The surface this nanobody comes to cover is a patch of strands and adjoining loops on a lipoyl-binding domain-containing protein from Bacillaceae, with aromatic and aliphatic side chains set among charged ones. Nothing here rests on measured binding; every structure and every effect is predicted.

Target sequence: MTALVENSASPCYAISTKIQKVTSPYYGIVEKILVESTSHIYEWEPLFLIKTLTGEYKTVAVAVSGYITSLEVKQGDLVHFNTPLALLQDDLLVTGSD

Starting nanobody: QWQLVESGGGLVQAGGSLRLSCTASGFSGPIYMMGWYRQTAGNEREWVAFIDSRGRTIYADSVKGRFTISRDNAKNTVYLQMNSLKPEDTAVYYCAALTREHYEMIWYWGQGTPVTVSS

Backbone model:
């Protein structure tokens, strides 16, 4: 956690890091990773394309915006329910430094 | 009522070109991604190319360098320019659009437009 506190700055608080896991709600193969590590993402931006065991394509997205801090899978990986796909730093935790 | 209307399919000789188009209308929410799947007889659908709302494009390896996807935001239309066509590209090409309903991302499919590449 990094604090940014100055006498002349209005916000006097620490920048706290809240890491969220992006997990798979599907069984299948990672067909395509639609983001890169360090990418900023918007709410409901498509992040992963999963080919299910029945051959359907499903897309993983999340309701928050933020920065991808790591990718936990690669193209071709088999994933199950709750398999971690990425770690995300929520944008709400980086406000107030500007 | 939502619609995805494809056009531009047909018969072409190997080495030739076709341009597919797809216009989306009647969706109640934003469209996050549009693009194309294709299906050959007796096989599963496979993805071909997609473009997202930021204009980023992705391609299946089998079509990179030959196919180009583009978007006309004013018309809510995507195009697939298919060059250097091969007999292996023969398939029904389906327009697809990705939208959100509540907390689920859902793909909607068009009726498909057949493309035949003759040798």
């Amino acid at each position: 956690m990094t604090a940014l506190v100055e006498n002349s700055a209005s916000p006097c608080y620490a920048i706290s890091t809240k890491i969220q896991k992006v997990t798979s709600p599907y069984y299948g193969i990672v067909e395509k990773i639609l983001v890169e590590s360090t990418s900023h993402i918007y709410e409901w931006e498509p992040l992963f394309l999963i080919k299910t065991l029945t051959g359907e394509y499903k897309t993983v997205a999340v309701a928050v915006s933020g920065y991808i801090t790591s990718l936990e899978v690669k193209q071709g990986d088999l994933v199950h329910f709750n398999t971690p796909l990425a770690l995300l730093q929520d944008d709400l935790l980086v406000t107030g430094s500007d | 009522q939502w619609q995805l209307v494809e056009s531009g399919g047909g018969l072409v000789q190997a080495g030739g070109s076709l341009r597919l188009s797809c216009t989306a209308s009647g969706f109640s929410g934003p469209i996050y991604m549009m693009g194309w799947y294709r299906q050959t007889a007796g096989n599963e659908r496979e993805w071909v190319a997609f473009i997202d709302s930021r204009g980023r494009t992705i391609y299946a390896d089998s079509v990179k360098g030959r196919f180009t996807i583009s978007r006309d935001n004013a018309k809510n239309t995507v195009y697939l320019q298919m060059n250097s066509l091969k007999p292996e590209d023969t398939a029904v090409y389906y327009c697809a659009a990705l939208t959100r309903e509540h907390y689920e991302m859902i793909w909607y499919w068009g009726q498909g437009t057949p493309v035949t590449v003759s040798s």

Residues are numbered sequentially along each chain, so antibody numbering schemes don't apply. Every substitution is in the binder, and each round is built on and compared with the best design so far. At first that is the starting nanobody, which has no reliable modeled position on the target.

Round 1 combines Y32I in CDR1 with L98S and R100K in CDR3, and as far as predicted binding goes, the set is detrimental. It trades a ring for a branched side chain, makes a leucine small and polar, and keeps a positive charge. Neither design docks convincingly, so contacts can't explain the loss.

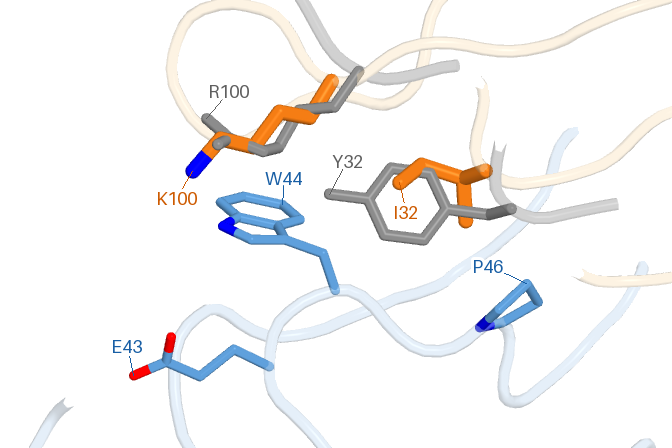
Y32I and R100K near target E43, W44 and P46, with old side chains gray, new ones orange and target residues blue. The close-ups each come from a single predicted structure, whose polar contacts are dashed; only those that persist from model to model count as bonds in the text.

With Y32M, R54G, R100I and Y103F in round 2, the modeled complex seems more loosely bound. Across the three CDRs, the binder gives up two positive charges and two hydroxyls. That might matter on a patch rich in glutamate, but without a dependable pose it is only a guess.

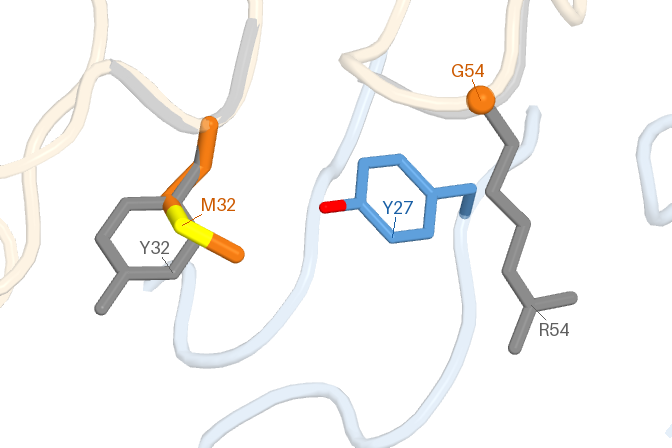
Y32M and R54G with target Y27, the old binder laid onto the new pose.

What is modeled in round 3 is M33I alone, and it appears to impair binding. Isoleucine keeps this CDR1 position hydrophobic but is stiffer and branches close to the backbone. Placement remains uncertain, leaving no contact to blame.

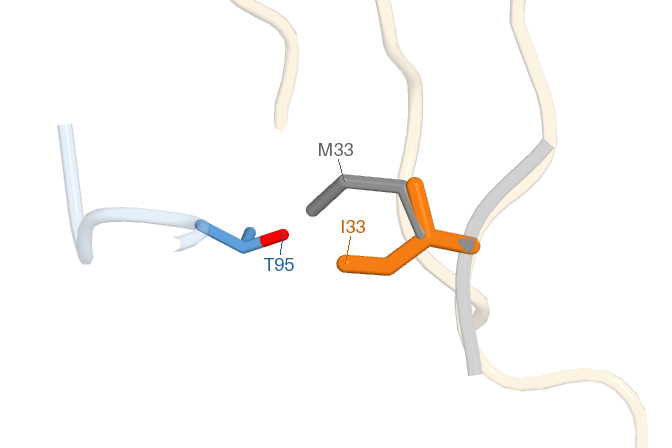
M33I with target T95, the old binder laid onto the new pose.

Following R100P in round 4, predicted binding is reduced. Proline removes a charge and restricts the CDR3 backbone, though there is no trustworthy interface to show which matters. The starting nanobody is still the best design so far.

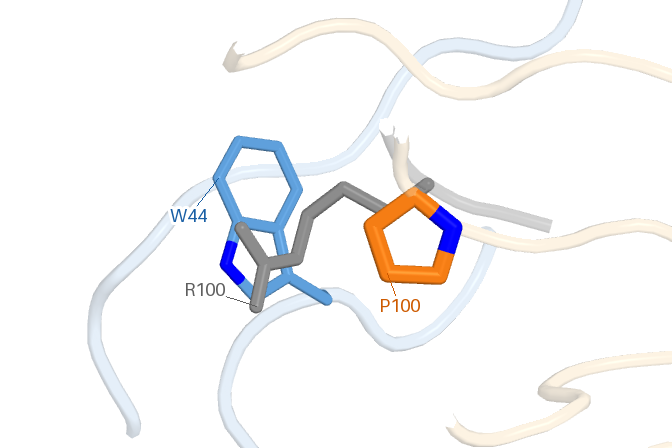
R100P beside target W44.

In round 5, it would seem that H102G in CDR3 leaves predicted affinity higher. The binder now settles into a defined pose, in which G102 only grazes target W44. So slight a contact hardly explains the gain; more likely, losing the histidine ring relieves crowding or lets the loop bend into a better fit. H102G is carried forward.

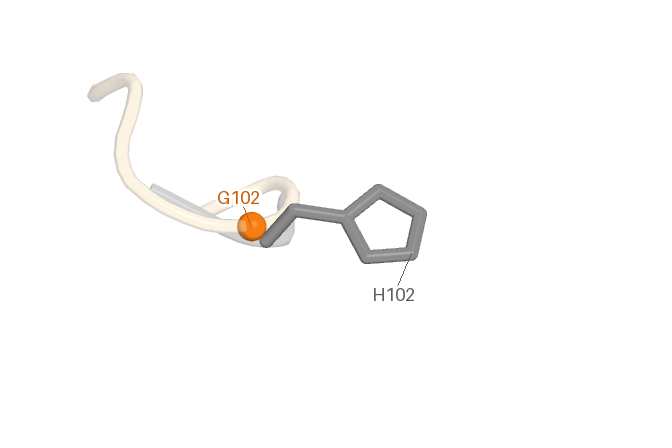
H102G, with no target residue close enough to be drawn.

If R56L, L98F, R100K and G102A are introduced, as in round 6, binding is expected to weaken sharply. Beforehand, binder R56 in CDR2 forms a salt bridge with target E45, binder L98 rests on target P46 and T59, and binder R100 lies against target W44. Leucine cannot keep that bridge, and alanine reduces the backbone freedom at position 102. The defined pose disappears, but the four substitutions can't be judged separately.

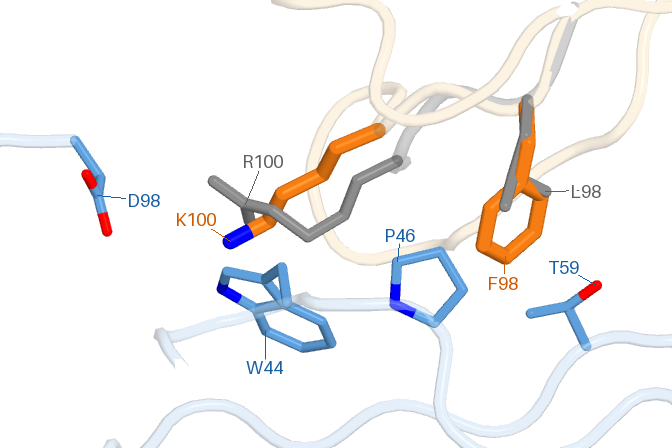
L98F and R100K with target W44, P46, T59 and D98, the variant laid onto the earlier design's pose.

Round 7 makes the single CDR3 substitution M105A, which for predicted binding is strongly detrimental. The methionine reaches target W44 and A61, whereas the alanine variant has no reliable placement. The natural inference is that a lone methyl group covers too little of this nonpolar surface.

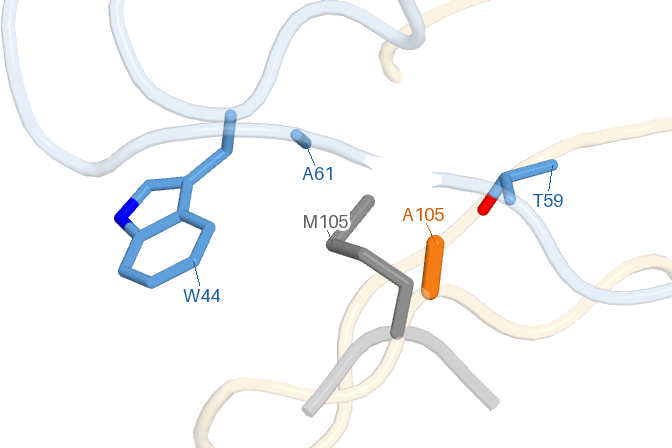
M105A near target W44, T59 and A61.

With F50R and I58L in CDR2 plus R100K and Y103T in CDR3, the modeled complex of round 8 seems far more loosely bound. In the parent, binder F50 brushes target L49, binder I58 leans on target K32, and binder R100 and Y103 both meet target W44. None of this can be traced in the poorly docked variant. A charge beside a leucine and a ring lost beside a tryptophan are both plausible costs.

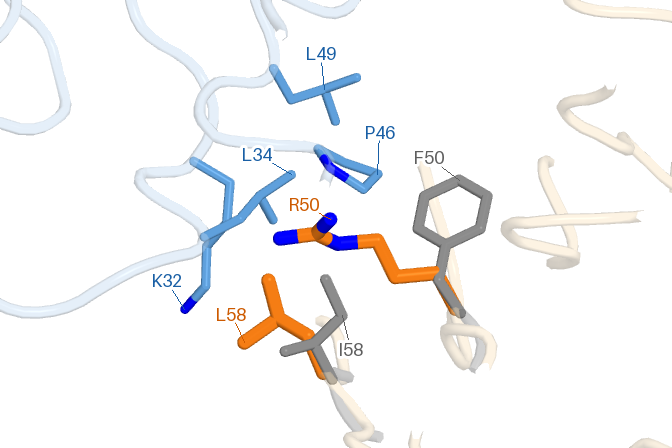
F50R and I58L with target K32, L34, P46 and L49, the variant laid onto the earlier design's pose.

Round 9 models L98N, R100G, Y103N and M105V, which together appear to impair binding severely. The four original side chains cover target W44, P46, T59 and A61 between them. Their replacements are smaller or more polar, and the pose becomes uncertain, probably because CDR3 loses so much packing surface at once.

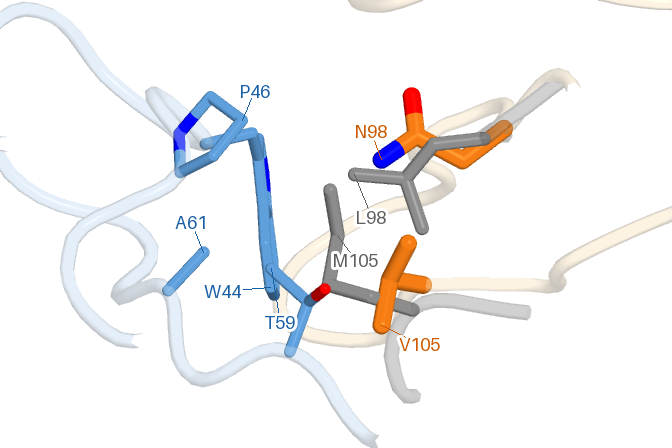
M105V and L98N with target W44, P46, T59 and A61, the variant laid onto the earlier design's pose.

Following M105S in round 10, predicted binding is greatly reduced. As with alanine, methionine's contacts with target W44 and A61 give way to an unresolved interface. Serine is both short and polar, which supports the idea that this position needs some hydrophobic bulk.

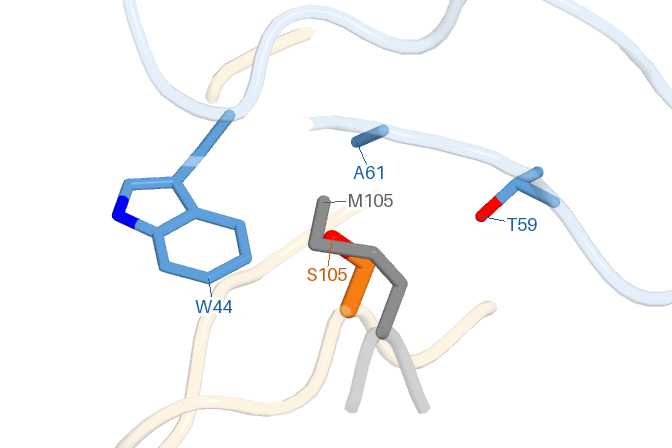
M105S near target W44, T59 and A61.

It would seem that round 11's Y32K, D52K and I58F leave predicted affinity higher. In CDR2, binder D52 has no lasting contact, but the lysine replacing it forms a salt bridge with target E45, hydrogen bonds to the backbone of target L34 and P46, and packs against all three. Binder F58 keeps isoleucine's contact with target K32 and adds target L34, which binder M33 now touches too. Binder K32 lies on target W44 and P46, like the tyrosine before it.

There is a trade, since binder R54 and R56 both lose their salt bridges to target E45. Better coverage of target L34 may contribute to the net gain, though no substitution is isolated here. All three are carried forward.

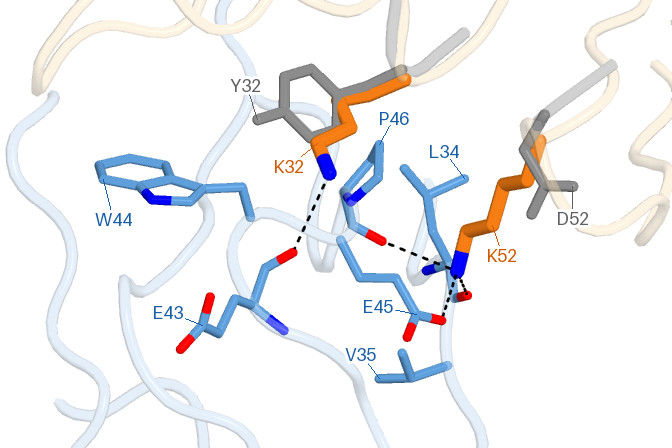
D52K and Y32K with target L34, V35, E43, W44, E45 and P46.

If K32Y alone restores the CDR1 tyrosine, as in round 12, binding is predicted to weaken drastically. The lysine sits on target W44 and P46, while the tyrosine variant can't be placed with confidence. Tyrosine makes those same contacts in the round 5 design, so contacts don't explain this. Its effect apparently depends on the rest of the binder, here K52 and F58.

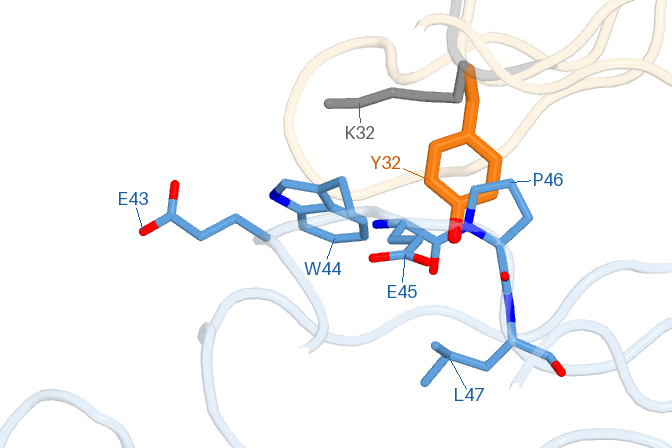
K32Y with target E43, W44, E45, P46 and L47, the variant laid onto the earlier design's pose.

With K52N in round 13, the modeled complex seems more tightly bound. Asparagine gives up the lysine's salt bridge and backbone hydrogen bonds and only skims target E45. Meanwhile, binder R54 regains its bridge to that glutamate and adds a hydrogen bond to the backbone of target H40. My reading is that the two positive side chains compete for one partner, and a short residue at 52 lets the arginine have it. N52 joins the best design so far.

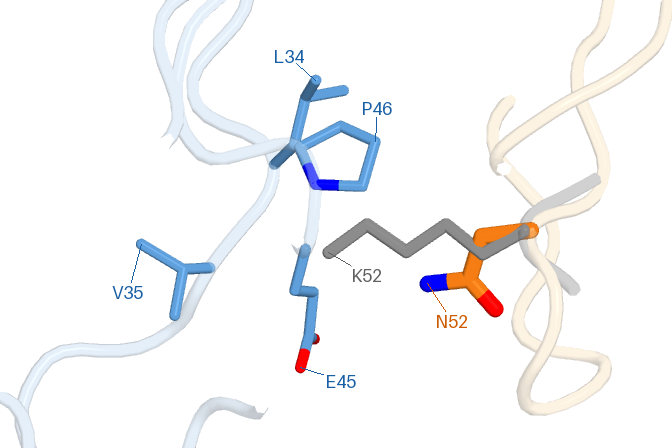
K52N with target L34, V35, E45 and P46.

Round 14 brings K32Y, M33L, L98M and R100G, and as far as predicted binding goes, they are highly detrimental. Binder K32, M33 and L98 all converge on target P46, while binder R100 covers target W44. Reshaping three sides of that cluster and deleting the arginine side chain may be too much together, and no credible pose survives.

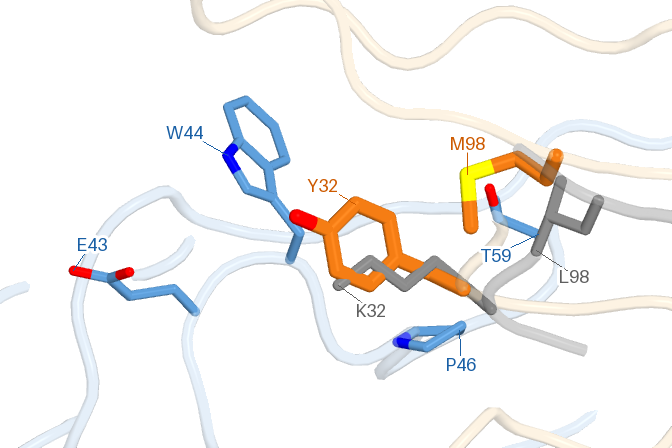
K32Y and L98M with target E43, W44, P46 and T59.

What is modeled in round 15 is R54Q, R100Y, G102E and Y103G, and the combination appears to impair binding badly. Binder R54 lies along target Y42 besides bonding to target H40 and E45, and neutral glutamine cannot supply its salt bridge. The other three substitutions rework the loop around target W44. The variant's position is uncertain, but removing two positive charges and adding a negative one probably suits this acidic region poorly.

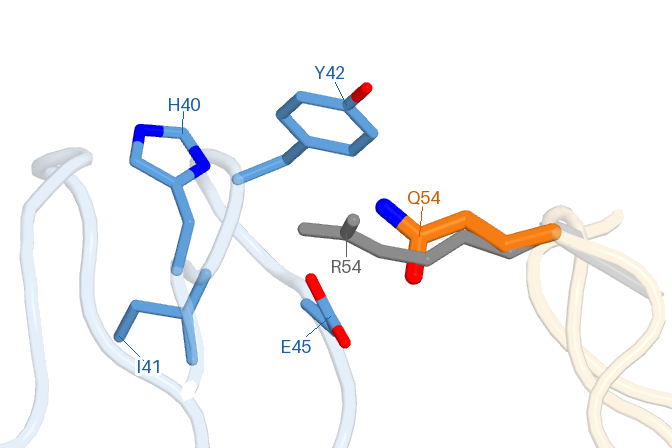
R54Q with target H40, I41, Y42 and E45, the variant laid onto the earlier design's pose.

Following L98F, R100H, Y103L and W107H in round 16, all in CDR3, predicted binding is essentially unaltered. Binder F98 keeps target T59 but loses P46. Binder H100 still covers target W44 and adds a hydrogen bond to it, while binder L103 hardly reaches that ring. Binder H107 exchanges tryptophan's packing on target L49 and hydrogen bond to target T59 for a bond to the backbone of target Y57.

Elsewhere, binder K32 bonds to the backbone of target E43, the backbone of binder W47 bonds to target Y57, and binder M105 reaches target P46. Gains and losses seem to cancel, and the round 13 design stays.

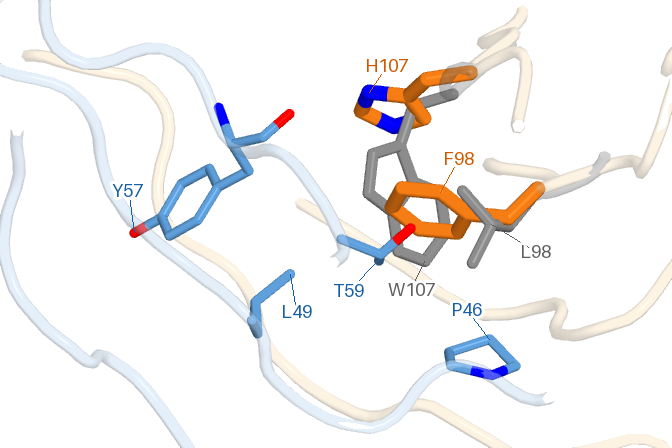
L98F and W107H with target P46, L49, Y57 and T59.

In round 17, S53I, F58I and M105Y would seem to leave predicted affinity much lower. In the parent, binder S53 has no persistent contact, binder F58 touches target L34, and binder M105 touches target A61. The variant has no dependable pose. Tyrosine may be too large at 105, but the lost ring at 58 or the added bulk at 53 could also be responsible.

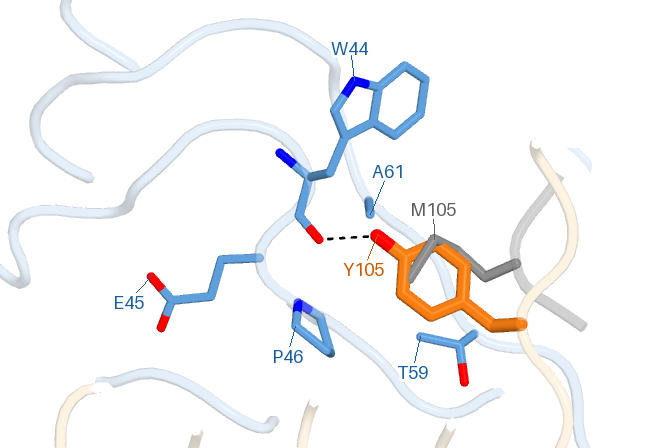
M105Y with target W44, E45, P46, T59 and A61.

If S28P, K32Y, E101S and M105V are introduced, as in round 18, binding is predicted to improve. Binder V105 keeps the contact with target A61 and adds T59, and binder Y32 covers target W44 as well as the P46 that lysine reaches. Binder Y103 loses its contact with target W44. Positions 28 in CDR1 and 101 in CDR3 make no consistent contact before or after, so any effect there is presumably through loop shape or charge.

K32Y and M105V both appear in earlier losing variants, a reminder that the surrounding sequence matters. The gain belongs to the four together, and all are kept.

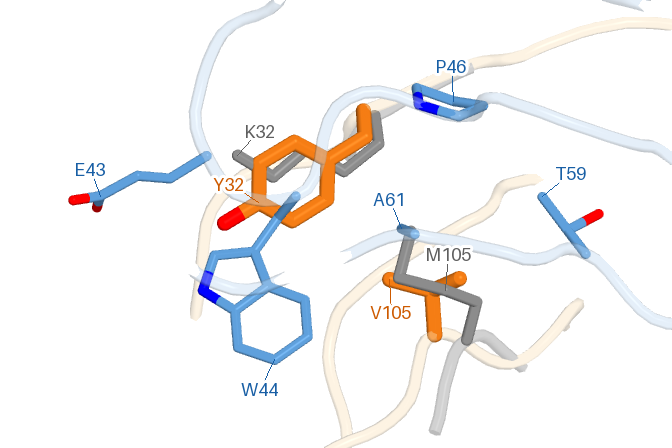
M105V and K32Y with target E43, W44, P46, T59 and A61.

The round 18 design is the best overall, with a confidently modeled interface and far better predicted binding than the start. Its net substitutions are S28P, D52N, I58F, E101S, H102G and M105V.

Final nanobody: QWQLVESGGGLVQAGGSLRLSCTASGFPGPIYMMGWYRQTAGNEREWVAFINSRGRTFYADSVKGRFTISRDNAKNTVYLQMNSLKPEDTAVYYCAALTRSGYEVIWYWGQGTPVTVSS

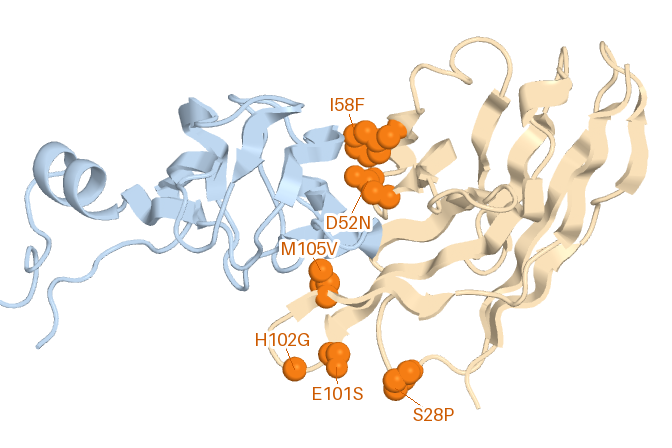
The whole final complex, target pale blue and binder pale orange, with side chains that differ from the start as orange spheres.

What the predictions favor on this target is broad nonpolar coverage. Binder Y32, M33, L98 and R100 supply rings or long side chains around target W44 and P46, binder F58 puts a ring on target L34, and binder V105 meets target T59 and A61. Binder W47, F50 and W107 gather aromatic surface around target L49, while the framework's Y37 and W47 cover target Y57.

Around that core, they favor matched charges and hydrogen bonds: binder R54 with target E45 and H40, binder R56 with target E36, binder E44 with target K51, and binder E104 with target Y26. Binder K64 near target K32 remains a possible repulsion that no round tests.

Within the binder, the predictions prefer glycine to histidine at 102, asparagine to lysine at 52, and a medium hydrophobic residue such as methionine or valine at 105. They argue against alanine or serine at 105, against pairing Y32 with K52 and F58, and against stripping several packing side chains or positive charges from the loops at once.